Researcher: The target is the damage-inducible protein DinB from Actinomycetota, possibly just one domain of it, and the binder is a 64-residue minibinder.

Target sequence: MTNPVVDRSLKHMAWANSQMLHILSELPDEAINFSAWNLDWTVGKIAHHIVSAQGRLIARITSTDAPGELPELTTAQGVLDLIPVFKERDARILSLASTPDELRKFVLYGNDVEFLTSTLLVQSVHHATEHRAQISDILAANKMDVLNLDSISLYPFEKWERSQ

Starting binder sequence: MSEREEALRDIAGALYKELFALKRSGDDSPETQQLIADTKAQIEVVWAEIIEEEKRQKAEEASV

Structure prediction before any mutation:
Amino acid sequence: MTNPVVDRSLKHMAWANSQMLHILSELPDEAINFSAWNLDWTVGKIAHHIVSAQGRLIARITSTDAPGELPELTTAQGVLDLIPVFKERDARILSLASTPDELRKFVLYGNDVEFLTSTLLVQSVHHATEHRAQISDILAANKMDVLNLDSISLYPFEKWERSQ
Amino acid sequence: MSEREEALRDIAGALYKELFALKRSGDDSPETQQLIADTKAQIEVVWAEIIEEEKRQKAEEASV
Repeated sequence: MTNPVVDRSLKHMAWANSQMLHILSELPDEAINFSAWNLDWTVGKIAHHIVSAQGRLIARITSTDAPGELPELTTAQGVLDLIPVFKERDARILSLASTPDELRKFVLYGNDVEFLTSTLLVQSVHHATEHRAQISDILAANKMDVLNLDSISLYPFEKWERSQ
Repeated sequence: MSEREEALRDIAGALYKELFALKRSGDDSPETQQLIADTKAQIEVVWAEIIEEEKRQKAEEASV
């Protein structure tokens, strides 16, 4: 039985990612390519980074090969097309919450490392949260302050969940 | 970025906030759906003006 704090965190991550992606998919393509003080770190690149990291984390927990590369995100249509991959990976991570908390061995930045399954699961939540905040900040820096992190936090998530 | 483009982006941002508030409401009434459509149409107009303003700025830079 999954700890309710962990279960809620993973369910919120799935919902918040979906909320963000649907907002991004409505924006003009120019906004997908916005950056702030790192010209290579665009909204689309960060969204791509979130879902790519999810694939690597799933592979590490399940002892399978890392998935192939996903297409770069440079357009709103590209974001829309990638939403099913996000949903699949968010759901897969949630399903792995009951996985035995064993050390997982993999290569990270060229080094052999090992980390607990619980570390990988919680990392996915923090990683997505931090990068959603970066996307919000980049949009605001470009005068497109349309991703309100308060509207996709845990409190509105619970309200939405209870009304289903 | 010109003052005109900054003003246009402020308008677009406000329209997007209105659009997302309407969508978050969950109200699927004909009245709300019409407001969504109208807001999208306004965004298209404003964003087209942003694109034209960006073209004007690039042409002015190229003439120097």

How does the starting design sit?

Modeller: All structures and outcomes here are computed, with no binding measured. The binder's first helix lays Tyr16 and Phe20 across a patch formed by the target's Ile23, Glu26, Leu27, Pro28, Met144 and Val146. On the same helix, Arg9 and Lys23 form salt bridges with the target's Glu30 and Glu26, respectively, and Lys17 meets its Asp145. Trp47 reaches in from the second helix, while the binder's Glu5 and Glu54 lie near the like-charged Glu30.

Researcher: Trp47 rests against the target's Pro28, Glu30 and Met144. What happens with Trp47 to Tyr?

Modeller: The variant comes out far ahead in the prediction and becomes the current lead. Tyr47 gives up Met144 but keeps Pro28 and Glu30, and now hydrogen-bonds to Glu30. That bond, from a ring still covering the proline, probably explains the gain. Elsewhere, the binder's Glu5 no longer crowds Glu30, and Arg9 loses its contacts with the target's Phe34 and Asn142 backbone.

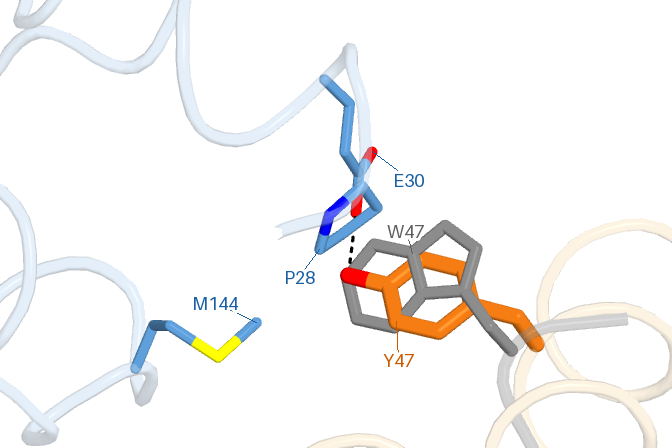
Trp47 to Tyr beside the target's Pro28, Glu30 and Met144, with the old side chain in gray, the new one in orange and target residues in blue. Throughout, dashed lines are the polar contacts of just the one model drawn; the description keeps to bonds found in a majority of the models.

Researcher: With that tyrosine touching Pro28 and bonding to Glu30, how does Tyr47 to Lys fare?

Modeller: It ranks far worse, and the prediction cannot place the binder reliably. Lysine could in principle pair with Glu30, but charge alone seems a poor substitute for a flat ring against Pro28.

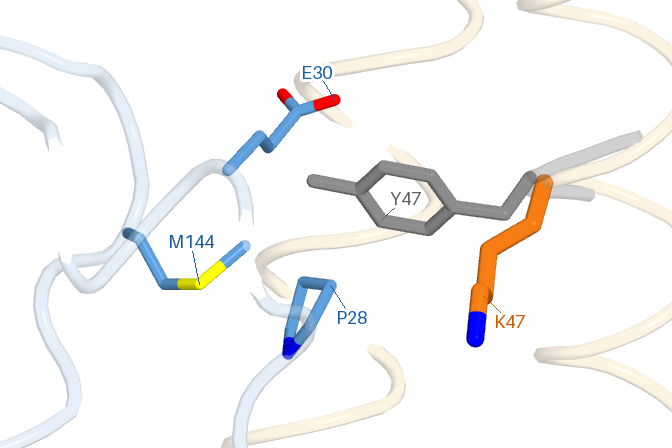
Tyr47 to Lys, with the target's Pro28, Glu30 and Met144.

Researcher: The binder's Lys23 lies along the target's Glu26 and forms a salt bridge with it. What about Lys23 to Ser?

Modeller: That one ranks lower. Ser23 makes no lasting contact with the target, presumably because it is short and uncharged. A hydrogen bond appears between the binder's Arg24 and the target's Gln19, but evidently does not compensate.

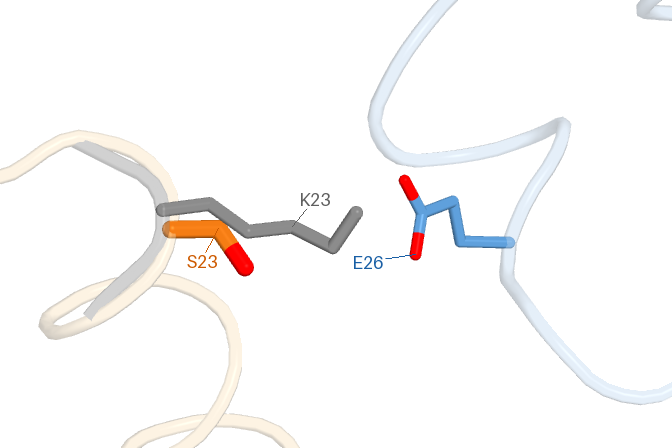
Lys23 to Ser, with the target's Glu26.

Researcher: In the current lead, Tyr16 covers the target's Leu27, Pro28 and Met144. What does Tyr16 to Asn do?

Modeller: It falls far behind in the prediction, with no dependable binding arrangement. A small polar amide probably leaves this nonpolar patch poorly covered.

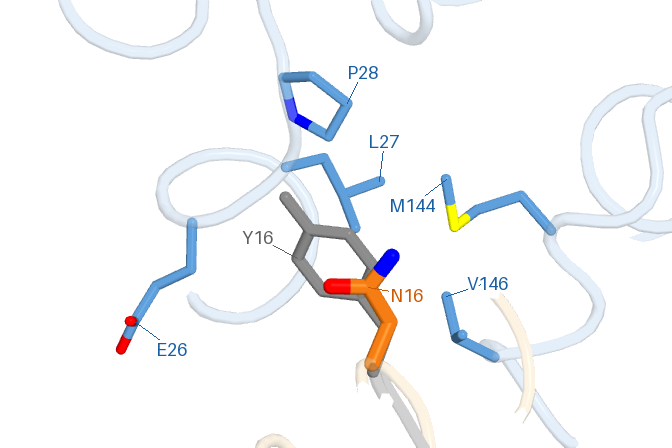
Tyr16 to Asn, laid onto the earlier design's pose, with the target's Glu26, Leu27, Pro28, Met144 and Val146.

Researcher: Arg9 pairs with the target's Glu30 and leans on its Lys143. And Arg9 to Asp?

Modeller: The variant ranks far lower. Asp9 only grazes Lys143, and the salt bridge is gone, although the binder's Glu6 gains a backbone hydrogen bond to Lys143. The likely cost is trading a long, positive partner for Glu30 for a short side chain that shares its charge.

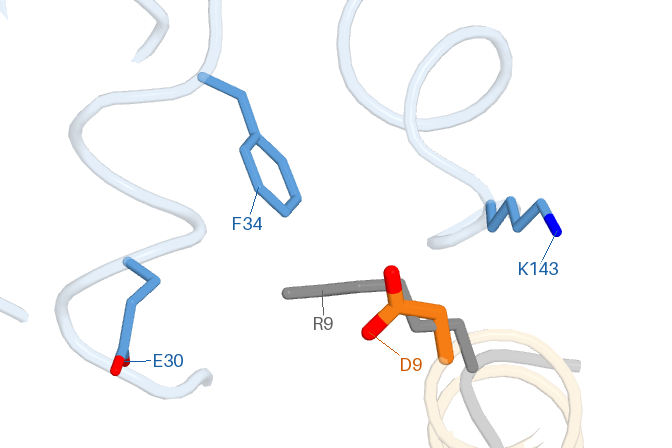
Arg9 to Asp, with the target's Glu30, Phe34 and Lys143.

Researcher: Phe20 nestles among the target's Ile23, Glu26, Leu27 and Val146. How does Phe20 to Leu compare?

Modeller: It ranks far worse than the current lead, and the binder's placement becomes uncertain. Leucine is still hydrophobic, so the site appears to need the reach or flat face of the phenyl ring too.

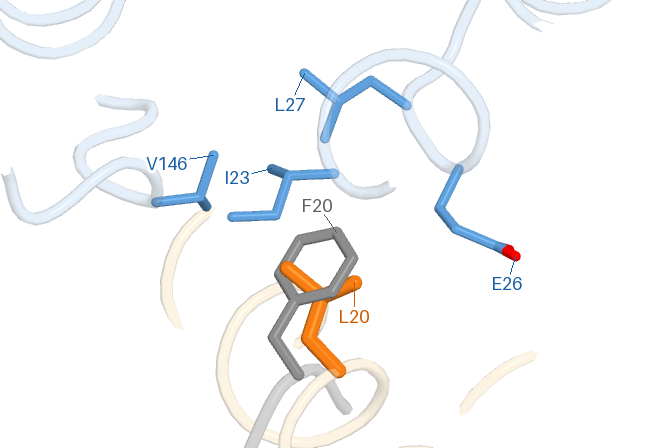
Phe20 to Leu, with the target's Ile23, Glu26, Leu27 and Val146.

Researcher: Among those same neighbours, what about Phe20 to Trp?

Modeller: This also comes out far behind in the prediction, again without a trustworthy pose. The larger indole may not fit. Together with leucine, it suggests that this spot selects for size and shape.

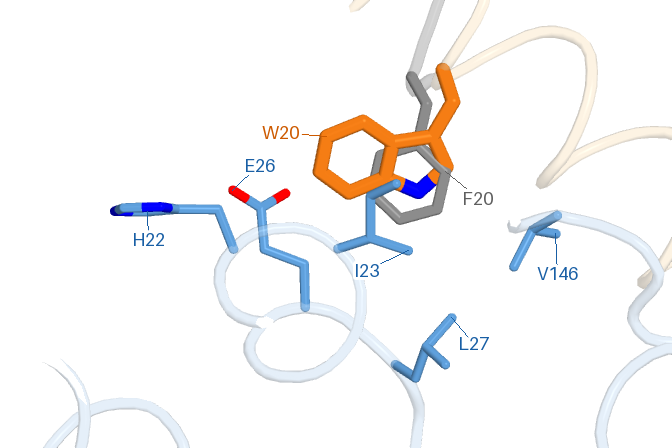
Phe20 to Trp, with the target's His22, Ile23, Glu26, Leu27 and Val146.

Researcher: The binder's Glu6 just brushes the target's Lys143. What comes of Glu6 to Trp?

Modeller: It ranks worse. Trp6 does lie more fully against Lys143, so the contacts alone don't explain the result. Losing a negative charge near that lysine may contribute.

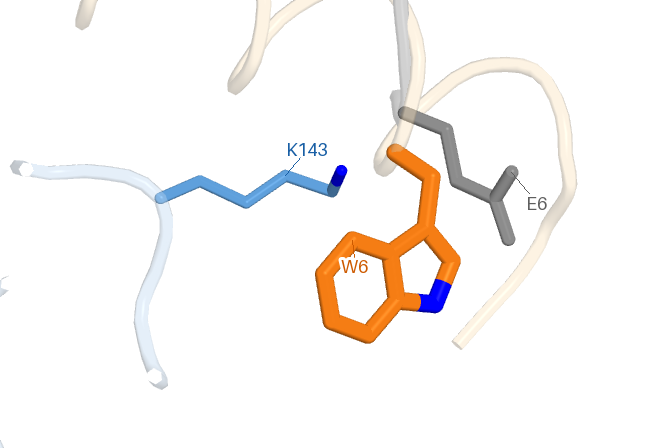
Glu6 to Trp, with the target's Lys143.

Researcher: Back to Tyr47, with its ring on Pro28 and its bond to Glu30. What about Tyr47 to Asn?

Modeller: The current lead stays, as this variant ranks lower. Asn47 makes only a glancing contact with Pro28 and none with Glu30. It can donate hydrogen bonds, but is probably too short to do so here.

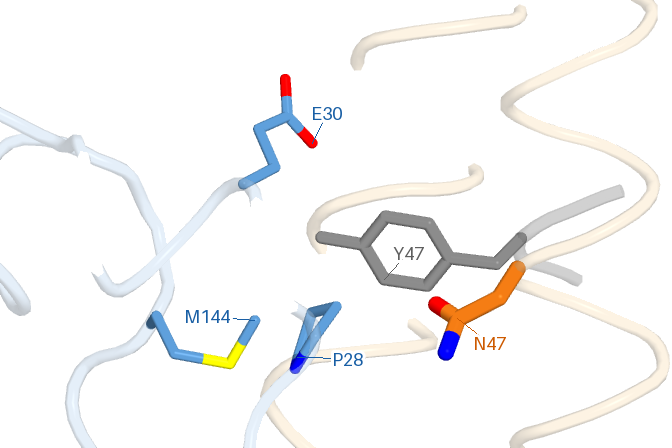
Tyr47 to Asn, with the target's Pro28, Glu30 and Met144.

Researcher: Lys23 still holds its salt bridge to the target's Glu26. How does Lys23 to Arg do?

Modeller: The two rank about level, and lysine stays. Arg23 lies along Glu26 and forms the same bridge, suggesting that either long, positive side chain can serve.

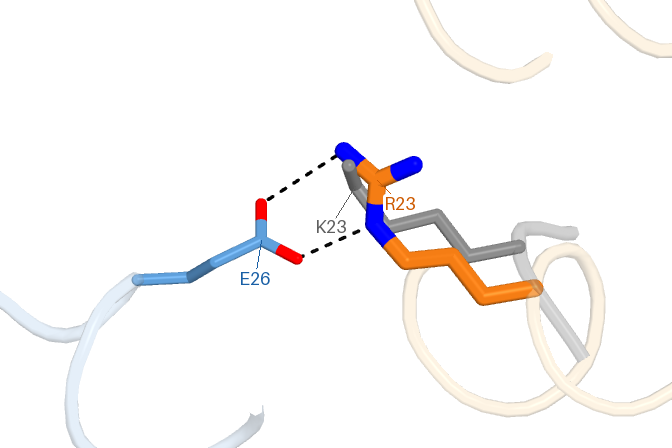
Lys23 to Arg, with the target's Glu26.

Researcher: Take Tyr16 again, over Leu27, Pro28 and Met144. What happens with Tyr16 to Phe?

Modeller: The ranking is essentially unchanged, so tyrosine is kept. Phe16 covers the same target residues, which implies that the ring does most of the work and the hydroxyl adds little in this design.

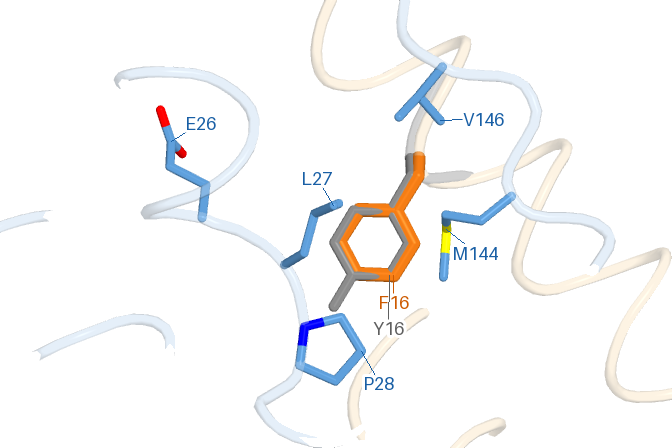
Tyr16 to Phe, with the target's Glu26, Leu27, Pro28, Met144 and Val146.

Researcher: And Arg9 to Asn, where the arginine bridges to Glu30 and touches Lys143?

Modeller: That ranks far worse, and no reliable pose emerges. Since a neutral replacement fares badly too, repulsion is unlikely to be the whole story for aspartate. Both lack arginine's reach and positive charge.

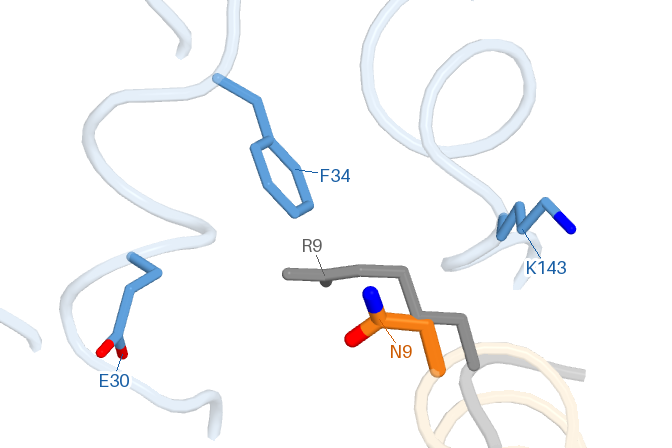
Arg9 to Asn, with the target's Glu30, Phe34 and Lys143.

Researcher: The binder's Leu19 has only a faint contact with the target's Glu26. What does Leu19 to Phe give?

Modeller: It comes out ahead in the prediction and becomes the current lead, carrying Tyr47 with it. Phe19 settles against Glu26, while Arg9 loses its contact with Lys143. The broader ring probably helps by covering the nonpolar stem of the glutamate.

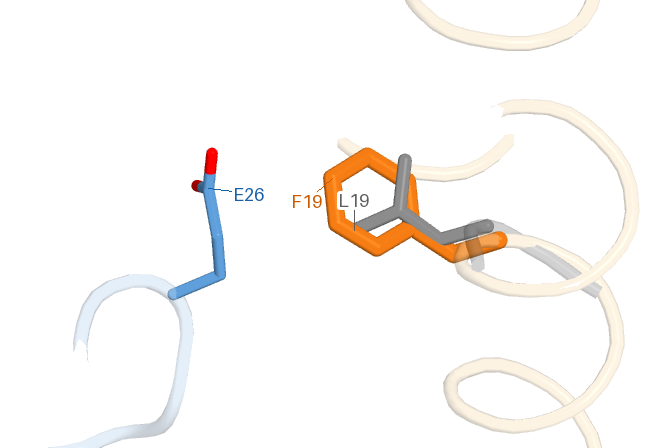
Leu19 to Phe, with the target's Glu26.

Researcher: In this lead, Tyr47 still meets Pro28 and hydrogen-bonds to Glu30. How about Tyr47 to Ser?

Modeller: It ranks far lower. Ser47 has no persistent contact with the target, and the binder's Lys17 no longer rests against Asp145. A hydroxyl seems of little use without the ring that carries it to Glu30 and covers Pro28.

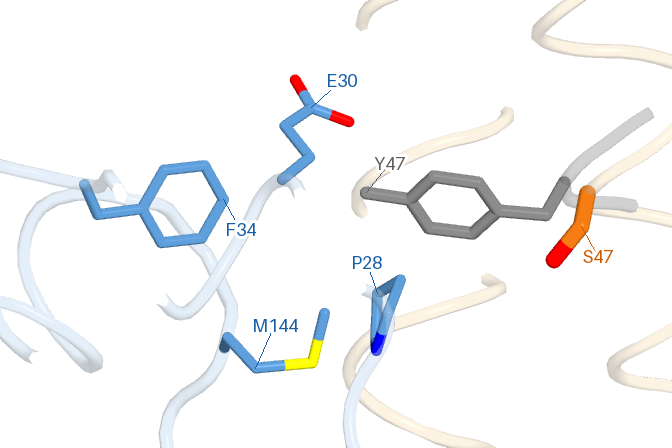
Tyr47 to Ser, with the target's Pro28, Glu30, Phe34 and Met144.

Researcher: Tyr16 remains on Leu27, Pro28 and Met144. What is the outcome of Tyr16 to Ile?

Modeller: The prediction puts it far behind. Ile16 keeps Pro28 and Met144 and picks up Val146, but loses Leu27, and a salt bridge from the binder's Lys17 to Asp145 disappears. With phenylalanine tolerated but neither asparagine nor isoleucine, the position appears to need an aromatic ring.

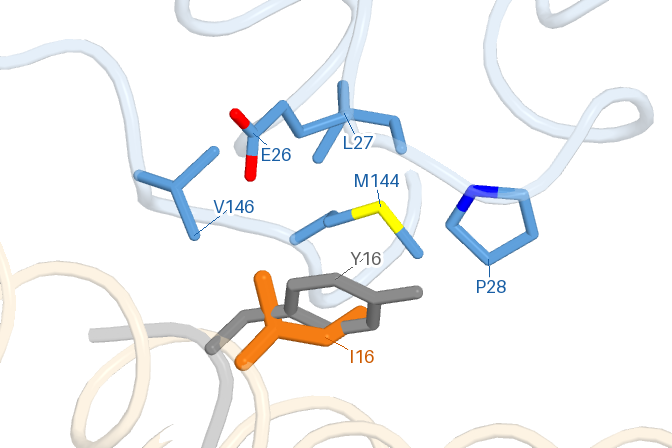
Tyr16 to Ile, with the target's Glu26, Leu27, Pro28, Met144 and Val146.

Researcher: The binder's Ala12 makes no consistent contact with the target. What about Ala12 to Phe?

Modeller: The variant ranks higher and takes over as the current lead. Phe12 reaches the target's Pro28 and Met144, probably filling space that alanine left open beside Tyr16. Tyr16 also gains a hydrogen bond to the Glu26 backbone, and the binder's Glu54 no longer sits close to Glu30. Either shift may contribute.

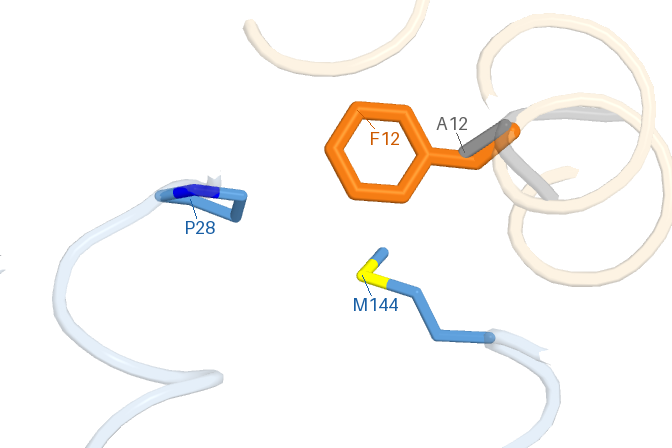
Ala12 to Phe, with the target's Pro28 and Met144.

Researcher: Which design is best overall?

Modeller: This last one, combining Trp47 to Tyr, Leu19 to Phe and Ala12 to Phe. It ranks far better than the start, and its interface is predicted with confidence.

Final binder sequence: MSEREEALRDIFGALYKEFFALKRSGDDSPETQQLIADTKAQIEVVYAEIIEEEKRQKAEEASV

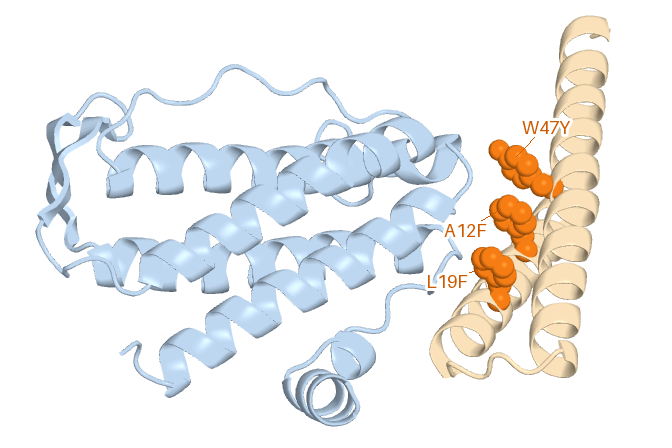
The whole final complex, with the target in pale blue, the binder in pale orange and the side chains that differ from the start as orange spheres.

Researcher: So what does this target want from a binder?

Modeller: The predictions favor aromatic rings over the patch around the target's Leu27, Pro28 and Met144. On the binder, that means Tyr or Phe at 16, Phe at 12, and Phe at 20 reaching Ile23 and Val146. Phe at 19 adds cover for Glu26, and Tyr at 47 both touches Pro28 and hydrogen-bonds to Glu30.

Around those rings, they favor complementary charges: Arg at 9 for the target's Glu30, and Lys or Arg at 23 for its Glu26. The final model also pairs the binder's Asp10 with Lys143 and Lys17 with Asp145, though no variant tests those positions.

They disfavor short side chains at 9 and 23, nonaromatic ones at 16 and 47, and either Leu or Trp at 20. Bulk alone is no guide, since tryptophan also ranks below tyrosine at 47 and glutamate at 6.